# Editing a minibinder against the ribonuclease VapC

The binder covers a mostly helical surface of the bacterial ribonuclease VapC, where a patch of leucine, isoleucine and valine side chains is bordered by prolines, arginines and acidic residues. All structures and binding outcomes described here are computed predictions, and none comes from an experiment.

Target sequence: MTEPRYLLDSNICIYILDGRGEALRARLETEPPGALVASAISFAEVMRGIAPQDTAGEAGARRLFAAVPVLPFDAVAARAYRTLPFKRARFGRLIAAHALALDLTLVTNDMTDFVDIPGLKLENWT

Starting binder, 66 residues: DADIEARIEELLELIRRGESREDYREAQRMLEELKRSGISKYEYGVLRFLLWPIRWRVEERERAAQ

Computed backbone of the complex, before any changes:
Amino acid sequence: MTEPRYLLDSNICIYILDGRGEALRARLETEPPGALVASAISFAEVMRGIAPQDTAGEAGARRLFAAVPVLPFDAVAARAYRTLPFKRARFGRLIAAHALALDLTLVTNDMTDFVDIPGLKLENWT
Amino acid sequence: DADIEARIEELLELIRRGESREDYREAQRMLEELKRSGISKYEYGVLRFLLWPIRWRVEERERAAQ
């Protein structure tokens, strides 16, 4: 059983759904299945972006998150969130806290949003 | 389209159970045929991503055989 190592942020999940980012795909394919997970926060953001009648989009998201397990945002993650420097209200901070709580590397295409967070491991696969 | 959906499910089953280089190449062929049949960019993108588990198993087995 492969242990998770990487938490994908919302934009990375969207890149996969859109089929964008050849660099992302190439880097991702070097990791074993089970190494990649997503926060329930990212799941919420992705699903909110899919129109109710978009059955193909919903099926795609369902298939993505079957392969990239959605982890619950729990009290441990919430306590980690308290430790982050304040930044104006964005789900990204909750996602970063989740990665910190689980000691996972946050994979993002926007490093600048997170470089102020001590101890957070960051990678940009795009 | 019921035919497209059936072909997607066939591809997903091959991805799930496939272990050989031939299985991976067949999965690649099935995906490209689906693309030519006009599946949406979202369908193509996710299915292309989902080839990763079968590719990984095949490459892992080949590395272990060295």

In the starting model, binder helix 3 lies across this surface, with F49 and W52 on the nonpolar patch, while helix 1 meets target R63. Each variant is made from, and compared with, the working design, meaning the best design up to that point.

## 1. L50->K

Introducing L50->K in helix 3 is predicted to lower binding sharply. The leucine rests against target R63, and with lysine the binder has no reliable placement on the target. A positive charge beside that arginine plausibly replaces a nonpolar contact with repulsion. The starting sequence remains the working design.

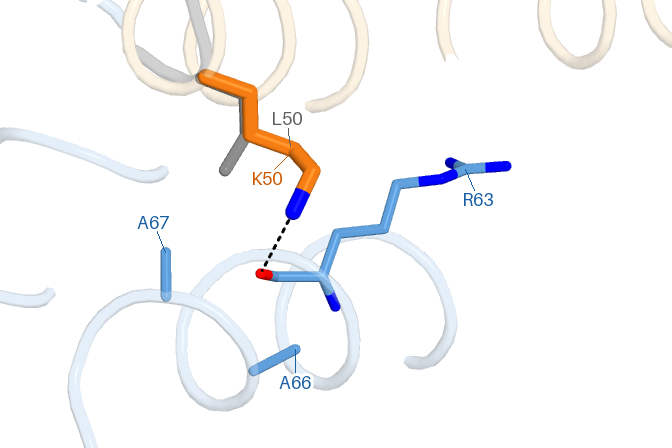
L50->K is shown with the old side chain in gray, the new one in orange, and target R63, A66 and A67 in blue. Dashes in these pictures mark polar contacts in a single prediction; the text goes by what most predictions agree on, which may be fewer bonds.

## 2. E5->R and Y42->T

With E5->R in helix 1 and Y42->T in helix 3, predicted affinity stays about where it was. Position 5 gives up its salt bridge to target R63 and finds no lasting partner. Threonine keeps the tyrosine's contact with target L17 but not with D18. Neither lost contact appears essential, although the edits could offset each other. Neither edit is kept.

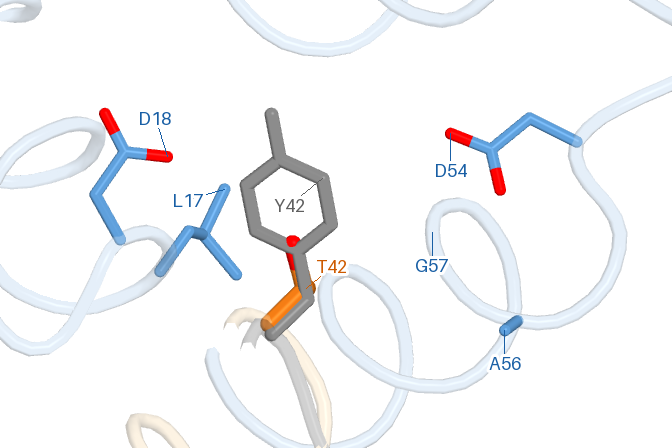
Y42->T is shown with target L17, D18, D54, A56 and G57.

## 3. F49->M and W52->F

Modelled binding after F49->M and W52->F, both in helix 3, is much weaker. F49 sits among target I16, L28, L64 and V68, while W52 spans target residues from L28 to L36 and hydrogen-bonds to the E31 backbone. The variant yields no dependable complex. Reshaping both aromatic residues may loosen the nonpolar core, but this comparison cannot separate their effects. Both edits are discarded.

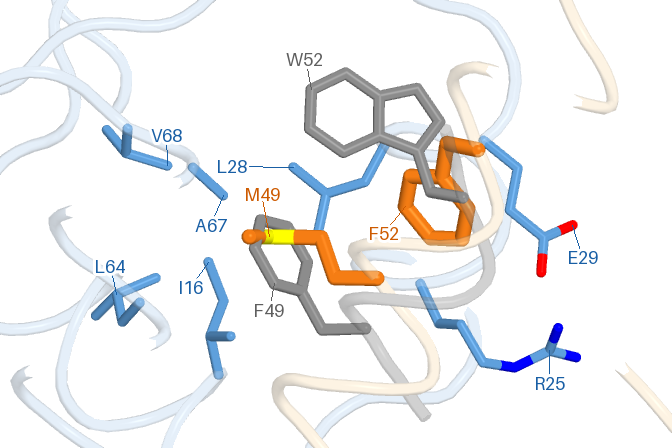
F49->M and W52->F are shown with target I16, R25, L28, E29, L64, A67 and V68.

## 4. Y42->R

Introducing Y42->R is expected to raise binding. Near the start of helix 3, the tyrosine lies against target L17 and D18. Arginine retains the contact with target D18 and forms a salt bridge to target D54. A long, positive side chain seems to suit this acidic edge in the present design, though that need not make it indispensable. R42 enters the working design.

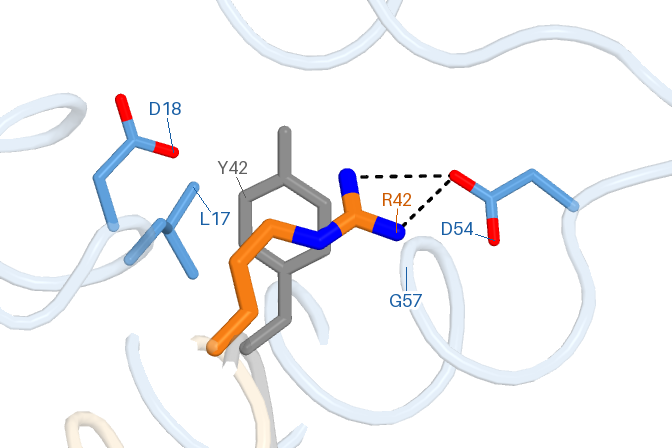
Y42->R is shown with target L17, D18, D54 and G57.

## 5. V46->A

With V46->A in helix 3, computed affinity decreases. Valine contacts target L17, whereas alanine meets target G60. Binder F49 gains contact with target A67, but E9 loses its salt bridge to target R63 and R42 loses contact with target D18. The smaller side chain probably underfills the space and lets the binder shift. V46 stays.

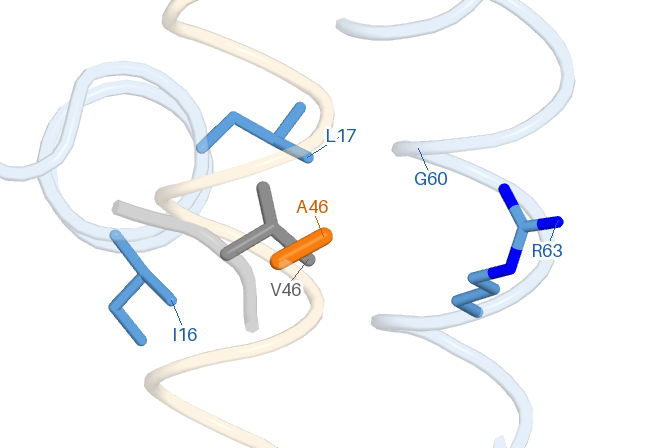
V46->A is shown with target I16, L17, G60 and R63.

## 6. K41->Y

Predicted binding after K41->Y is essentially the same. The lysine, early in helix 3, has no consistent partner, and tyrosine only grazes target D18 and G19. The ring presumably buries too little surface at this rim position to matter, and the edit is not carried forward.

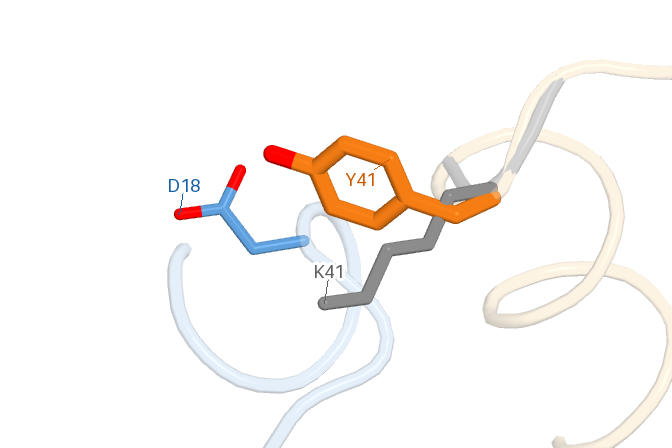
K41->Y is shown with target D18.

## 7. K41->R and R48->D

Introducing K41->R and R48->D in helix 3 is predicted to strengthen binding. R41 makes a hydrogen bond to the backbone of target D18 that the lysine lacks. The original R48 forms a salt bridge with target E22 but also presses against the like-charged target R25, which aspartate contacts only lightly. Binder W52 loses its packing against target E31.

Relief of charge repulsion and the new hydrogen bond are both plausible contributors, and the paired edits do not distinguish them. Both join the working design.

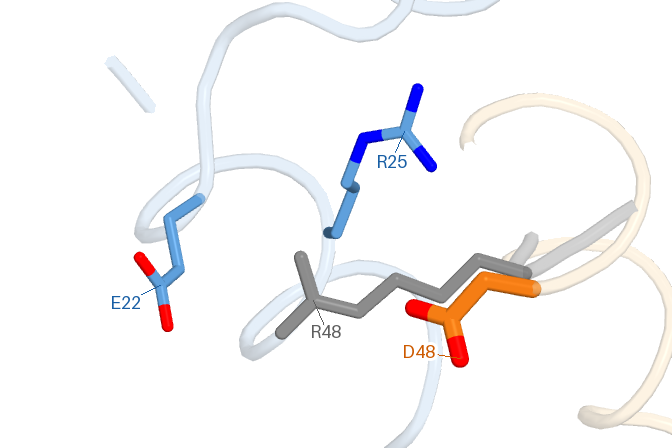
R48->D is shown with target E22 and R25.

## 8. R42->G

In the event of R42->G, affinity is expected to hold roughly steady. Glycine gives up the salt bridge to target D54 and merely brushes target L17, D18 and G19. Further along the helix, F49 gains target L36, and W52 gains packing and a backbone hydrogen bond with target L28, while W52 and R55 both lose target E29. These new contacts may compensate for the missing arginine. The working design retains R42.

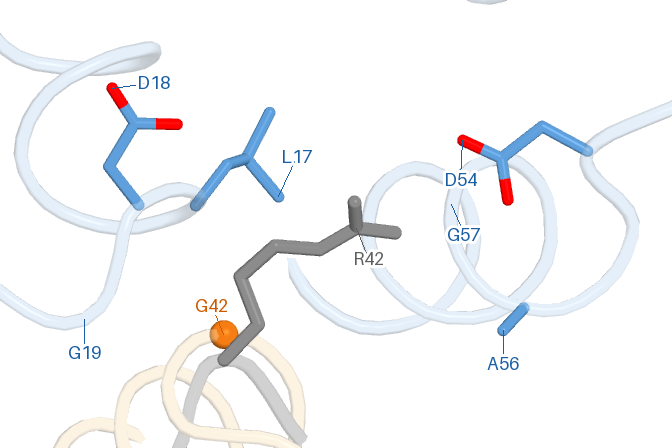
R42->G is shown with target L17, D18, G19, D54, A56 and G57.

## 9. I8->K

Modelled binding after I8->K in helix 1 is weaker. Both side chains make only marginal contact with target R63, but the variant loses the salt bridge from binder E5 to that arginine, even as W52 gains contact with target L28. Lysine may disturb the local charge balance or the packing that isoleucine supports. I8 is retained.

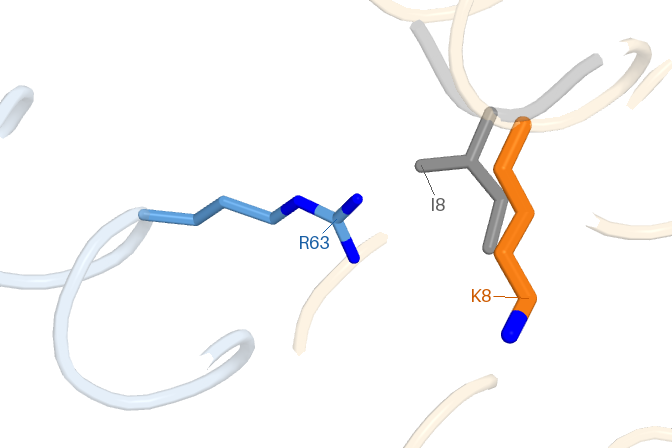
I8->K is shown with target R63.

## 10. L50->I and W52->K

Introducing L50->I and W52->K is predicted to reduce binding greatly. In the working design, L50 leans on target R63, and W52 covers target E29, P32, P33 and L36 while hydrogen-bonding to the E31 backbone. No trustworthy bound arrangement emerges for the variant. Lysine is probably a poor substitute for a ring on this largely nonpolar surface, and beta-branched isoleucine may fit the helix less well. Either could contribute, and neither is kept.

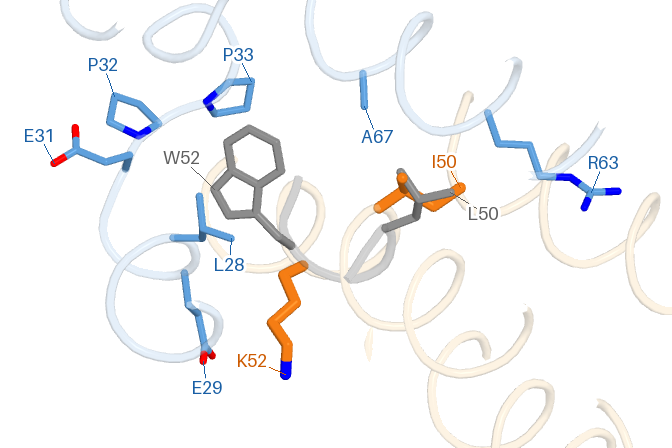
L50->I and W52->K are shown with target L28, E29, E31, P32, P33, R63 and A67.

## 11. R55->Q

With R55->Q in helix 3, predicted affinity increases. The arginine's salt bridge to target E29 gives way to a hydrogen bond from glutamine to target R25. Other binder residues also engage that target arginine: Y24 of helix 2 and the D48 backbone form hydrogen bonds to it, and L51 settles against it. W52 loses contact with target E29.

Removing a nearby positive charge plausibly lets target R25 nestle into the binder, outweighing the lost salt bridge. Q55 is carried forward.

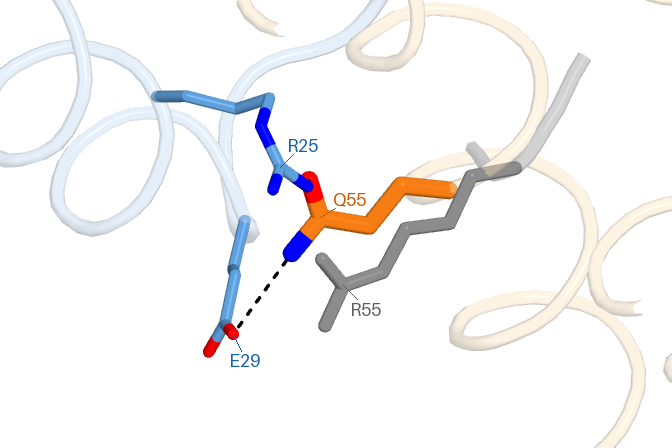
R55->Q is shown with target R25 and E29.

## 12. D48->R

Computed binding after D48->R, which restores the starting residue, is weaker. D48 now holds target R25 through a salt bridge and a backbone hydrogen bond. Arginine recovers the bridge to target E22 but puts positive charge against target R25, which loses its contacts with binder Y24, L51 and Q55. This isolated edit suggests that accommodating target R25 matters more than reaching target E22. D48 stays.

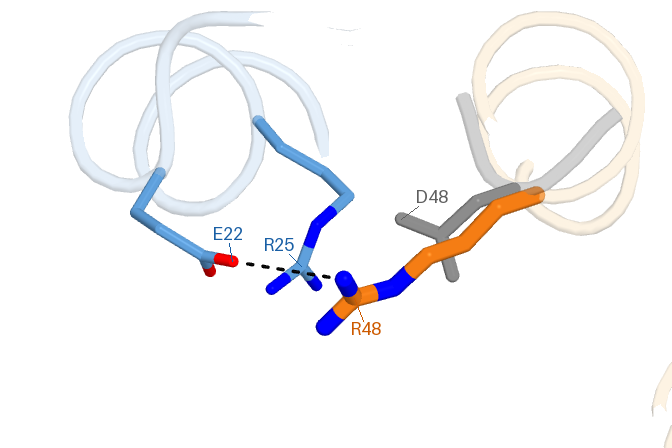
D48->R is shown with target E22 and R25.

## 13. I8->Y

Introducing I8->Y in helix 1 is expected to lower binding. Isoleucine and tyrosine both lie against target R63, and nothing else changes at the interface, so the contacts do not explain the decline. The working design keeps I8.

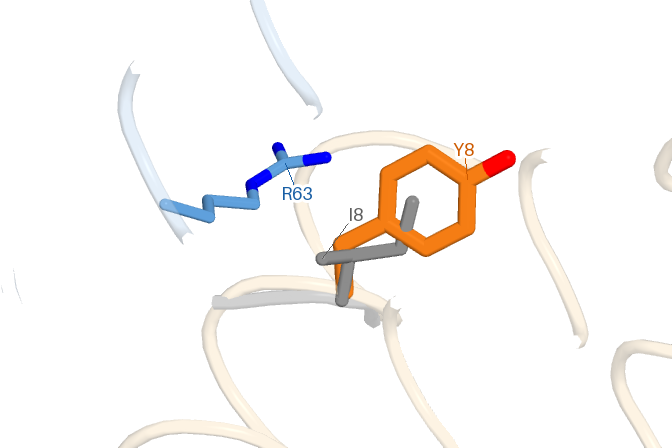
I8->Y is shown with target R63.

## 14. F49->E

In the event of F49->E, predicted affinity falls steeply. The phenylalanine is seated among target I16, L24, L28 and L64, and the glutamate variant cannot be placed with any certainty. Burying a carboxylate there would likely cost its hydration without supplying a charged partner, while also forfeiting the ring's packing. F49 remains.

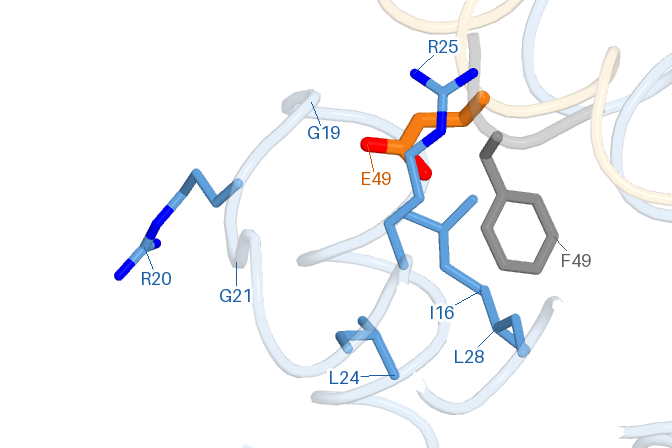
F49->E is shown with target I16, G21, L24, R25 and L28.

## 15. G45->K

Modelled binding after G45->K in helix 3 is far weaker. Glycine only skims target G19, and lysine makes fuller contact with it. However, binder Y24 and L51 lose target R25, and R42 loses contact with target D18. The helix probably needs a close approach to this target loop, which a long side chain obstructs. G45 is retained.

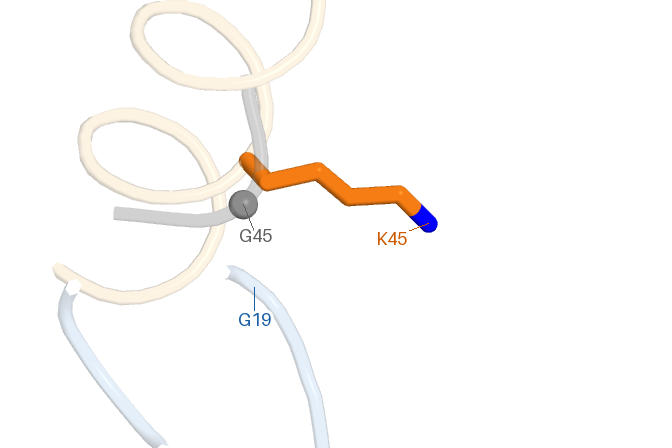
G45->K is shown with target G19.

## 16. W56->H

Introducing W56->H, late in helix 3, is predicted to weaken binding. Tryptophan covers target T30, E31, P32 and P33. Histidine adds a hydrogen bond to the backbone of target E31 and still meets the prolines, but no longer reaches target T30. Broad ring contact appears to be worth more here than the added polar bond. W56 stays.

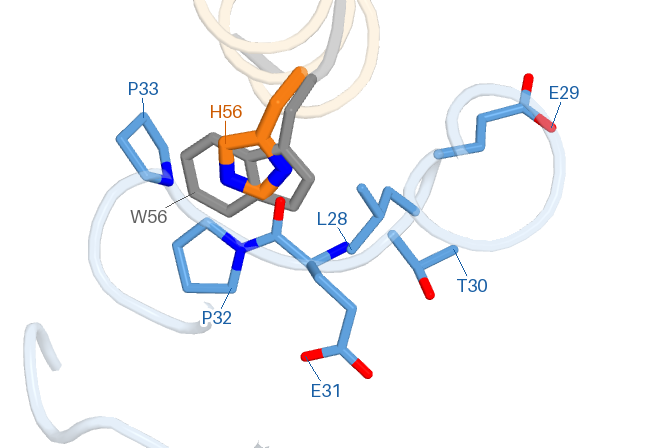
W56->H is shown with target residues L28 through P33.

## 17. W52->F

With W52->F alone, computed affinity rises. Tryptophan contacts target R25, L28, P32, P33 and L36 and hydrogen-bonds to the target backbone at L28 and E31. Phenylalanine gives up those bonds and exchanges target P32 and L36 for A67 and V68. In addition, binder F49 comes against target R25, and Q55 bonds to that arginine's backbone.

The smaller ring may sit better in the nonpolar patch. This points to F49->M as the likelier problem in variant 3, although the surrounding sequence has since changed. F52 is adopted.

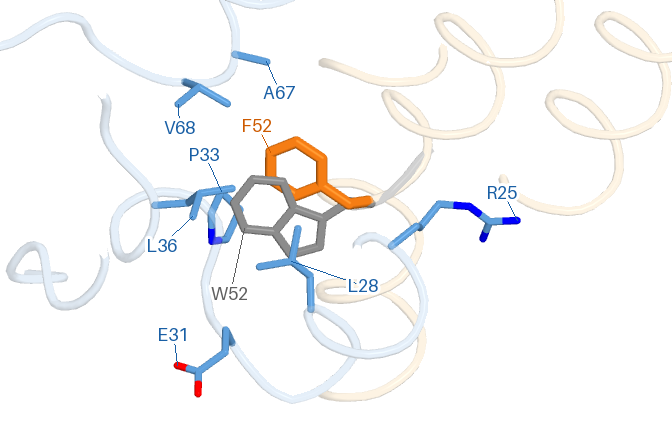
W52->F is shown with target R25, L28, E31, P33, L36, A67 and V68.

## 18. L12->A and D48->T

Predicted binding after L12->A in helix 1 and D48->T in helix 3 is much weaker. L12 supports target R63, while D48 pairs with target R25, and the variant has no well-defined bound position. Alanine removes nonpolar bulk and threonine removes a complementary charge, so the hold on either arginine, or both, may suffer. Neither edit is kept.

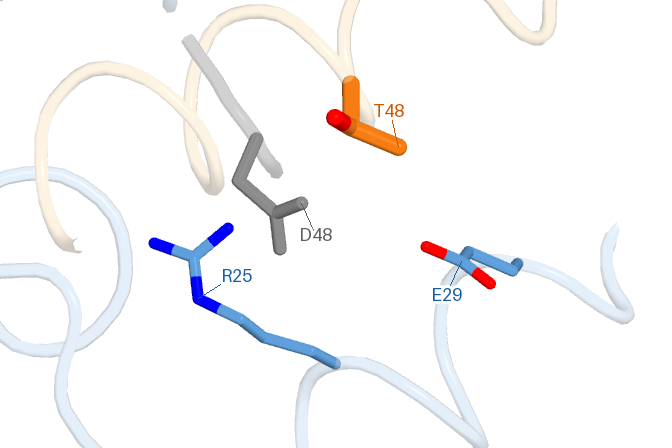
D48->T is shown with target R25 and E29.

## The final design and what the target favors

The best design overall is variant 17, which carries K41->R, Y42->R, R48->D, W52->F and R55->Q. It is predicted to bind far better than the starting design, and its interface is modelled with confidence.

Final sequence: DADIEARIEELLELIRRGESREDYREAQRMLEELKRSGISRREYGVLDFLLFPIQWRVEERERAAQ

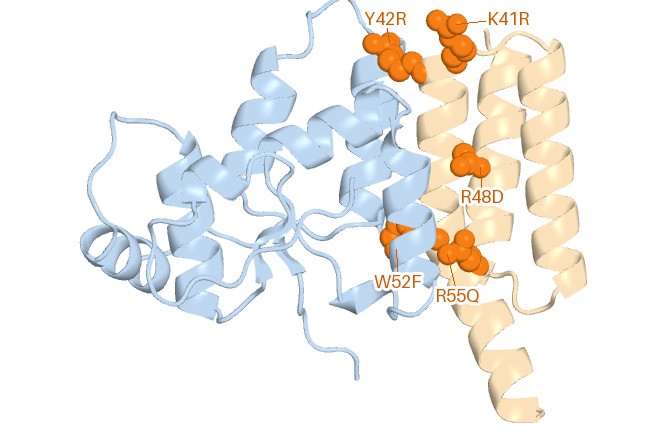
The whole final complex is shown with the target in pale blue, the binder in pale orange, and side chains that differ from the start as orange spheres.

The predictions favor a nonpolar face on binder helix 3. F49 fills the patch around target I16, L24, L28 and L64, and phenylalanine is preferred to tryptophan beside it at position 52. Valine at 46 covers target L17, and a broad tryptophan ring at 56 covers target T30 through P33. Glycine at 45 appears to leave room for the target loop.

Around this core, they favor accommodating the target's arginines. Target R25 is best served by aspartate at binder position 48 and neutral, polar glutamine at 55, supported by Y24 and L51. Target R63 is met by the binder's acidic E5 and E9 and nonpolar L12 and L50, with isoleucine preferred nearby at 8. Binder positions 41 and 42 are more tolerant: arginine fits this acidic edge, but the salt bridge to target D54 appears dispensable.

The predictions argue against positive charge at binder positions 8, 48 and 50, a buried charge at 49, a long side chain at 45, and smaller side chains at 46 and 56. At the aromatic positions 52 and 56, they favor a well-fitting ring over an extra hydrogen bond.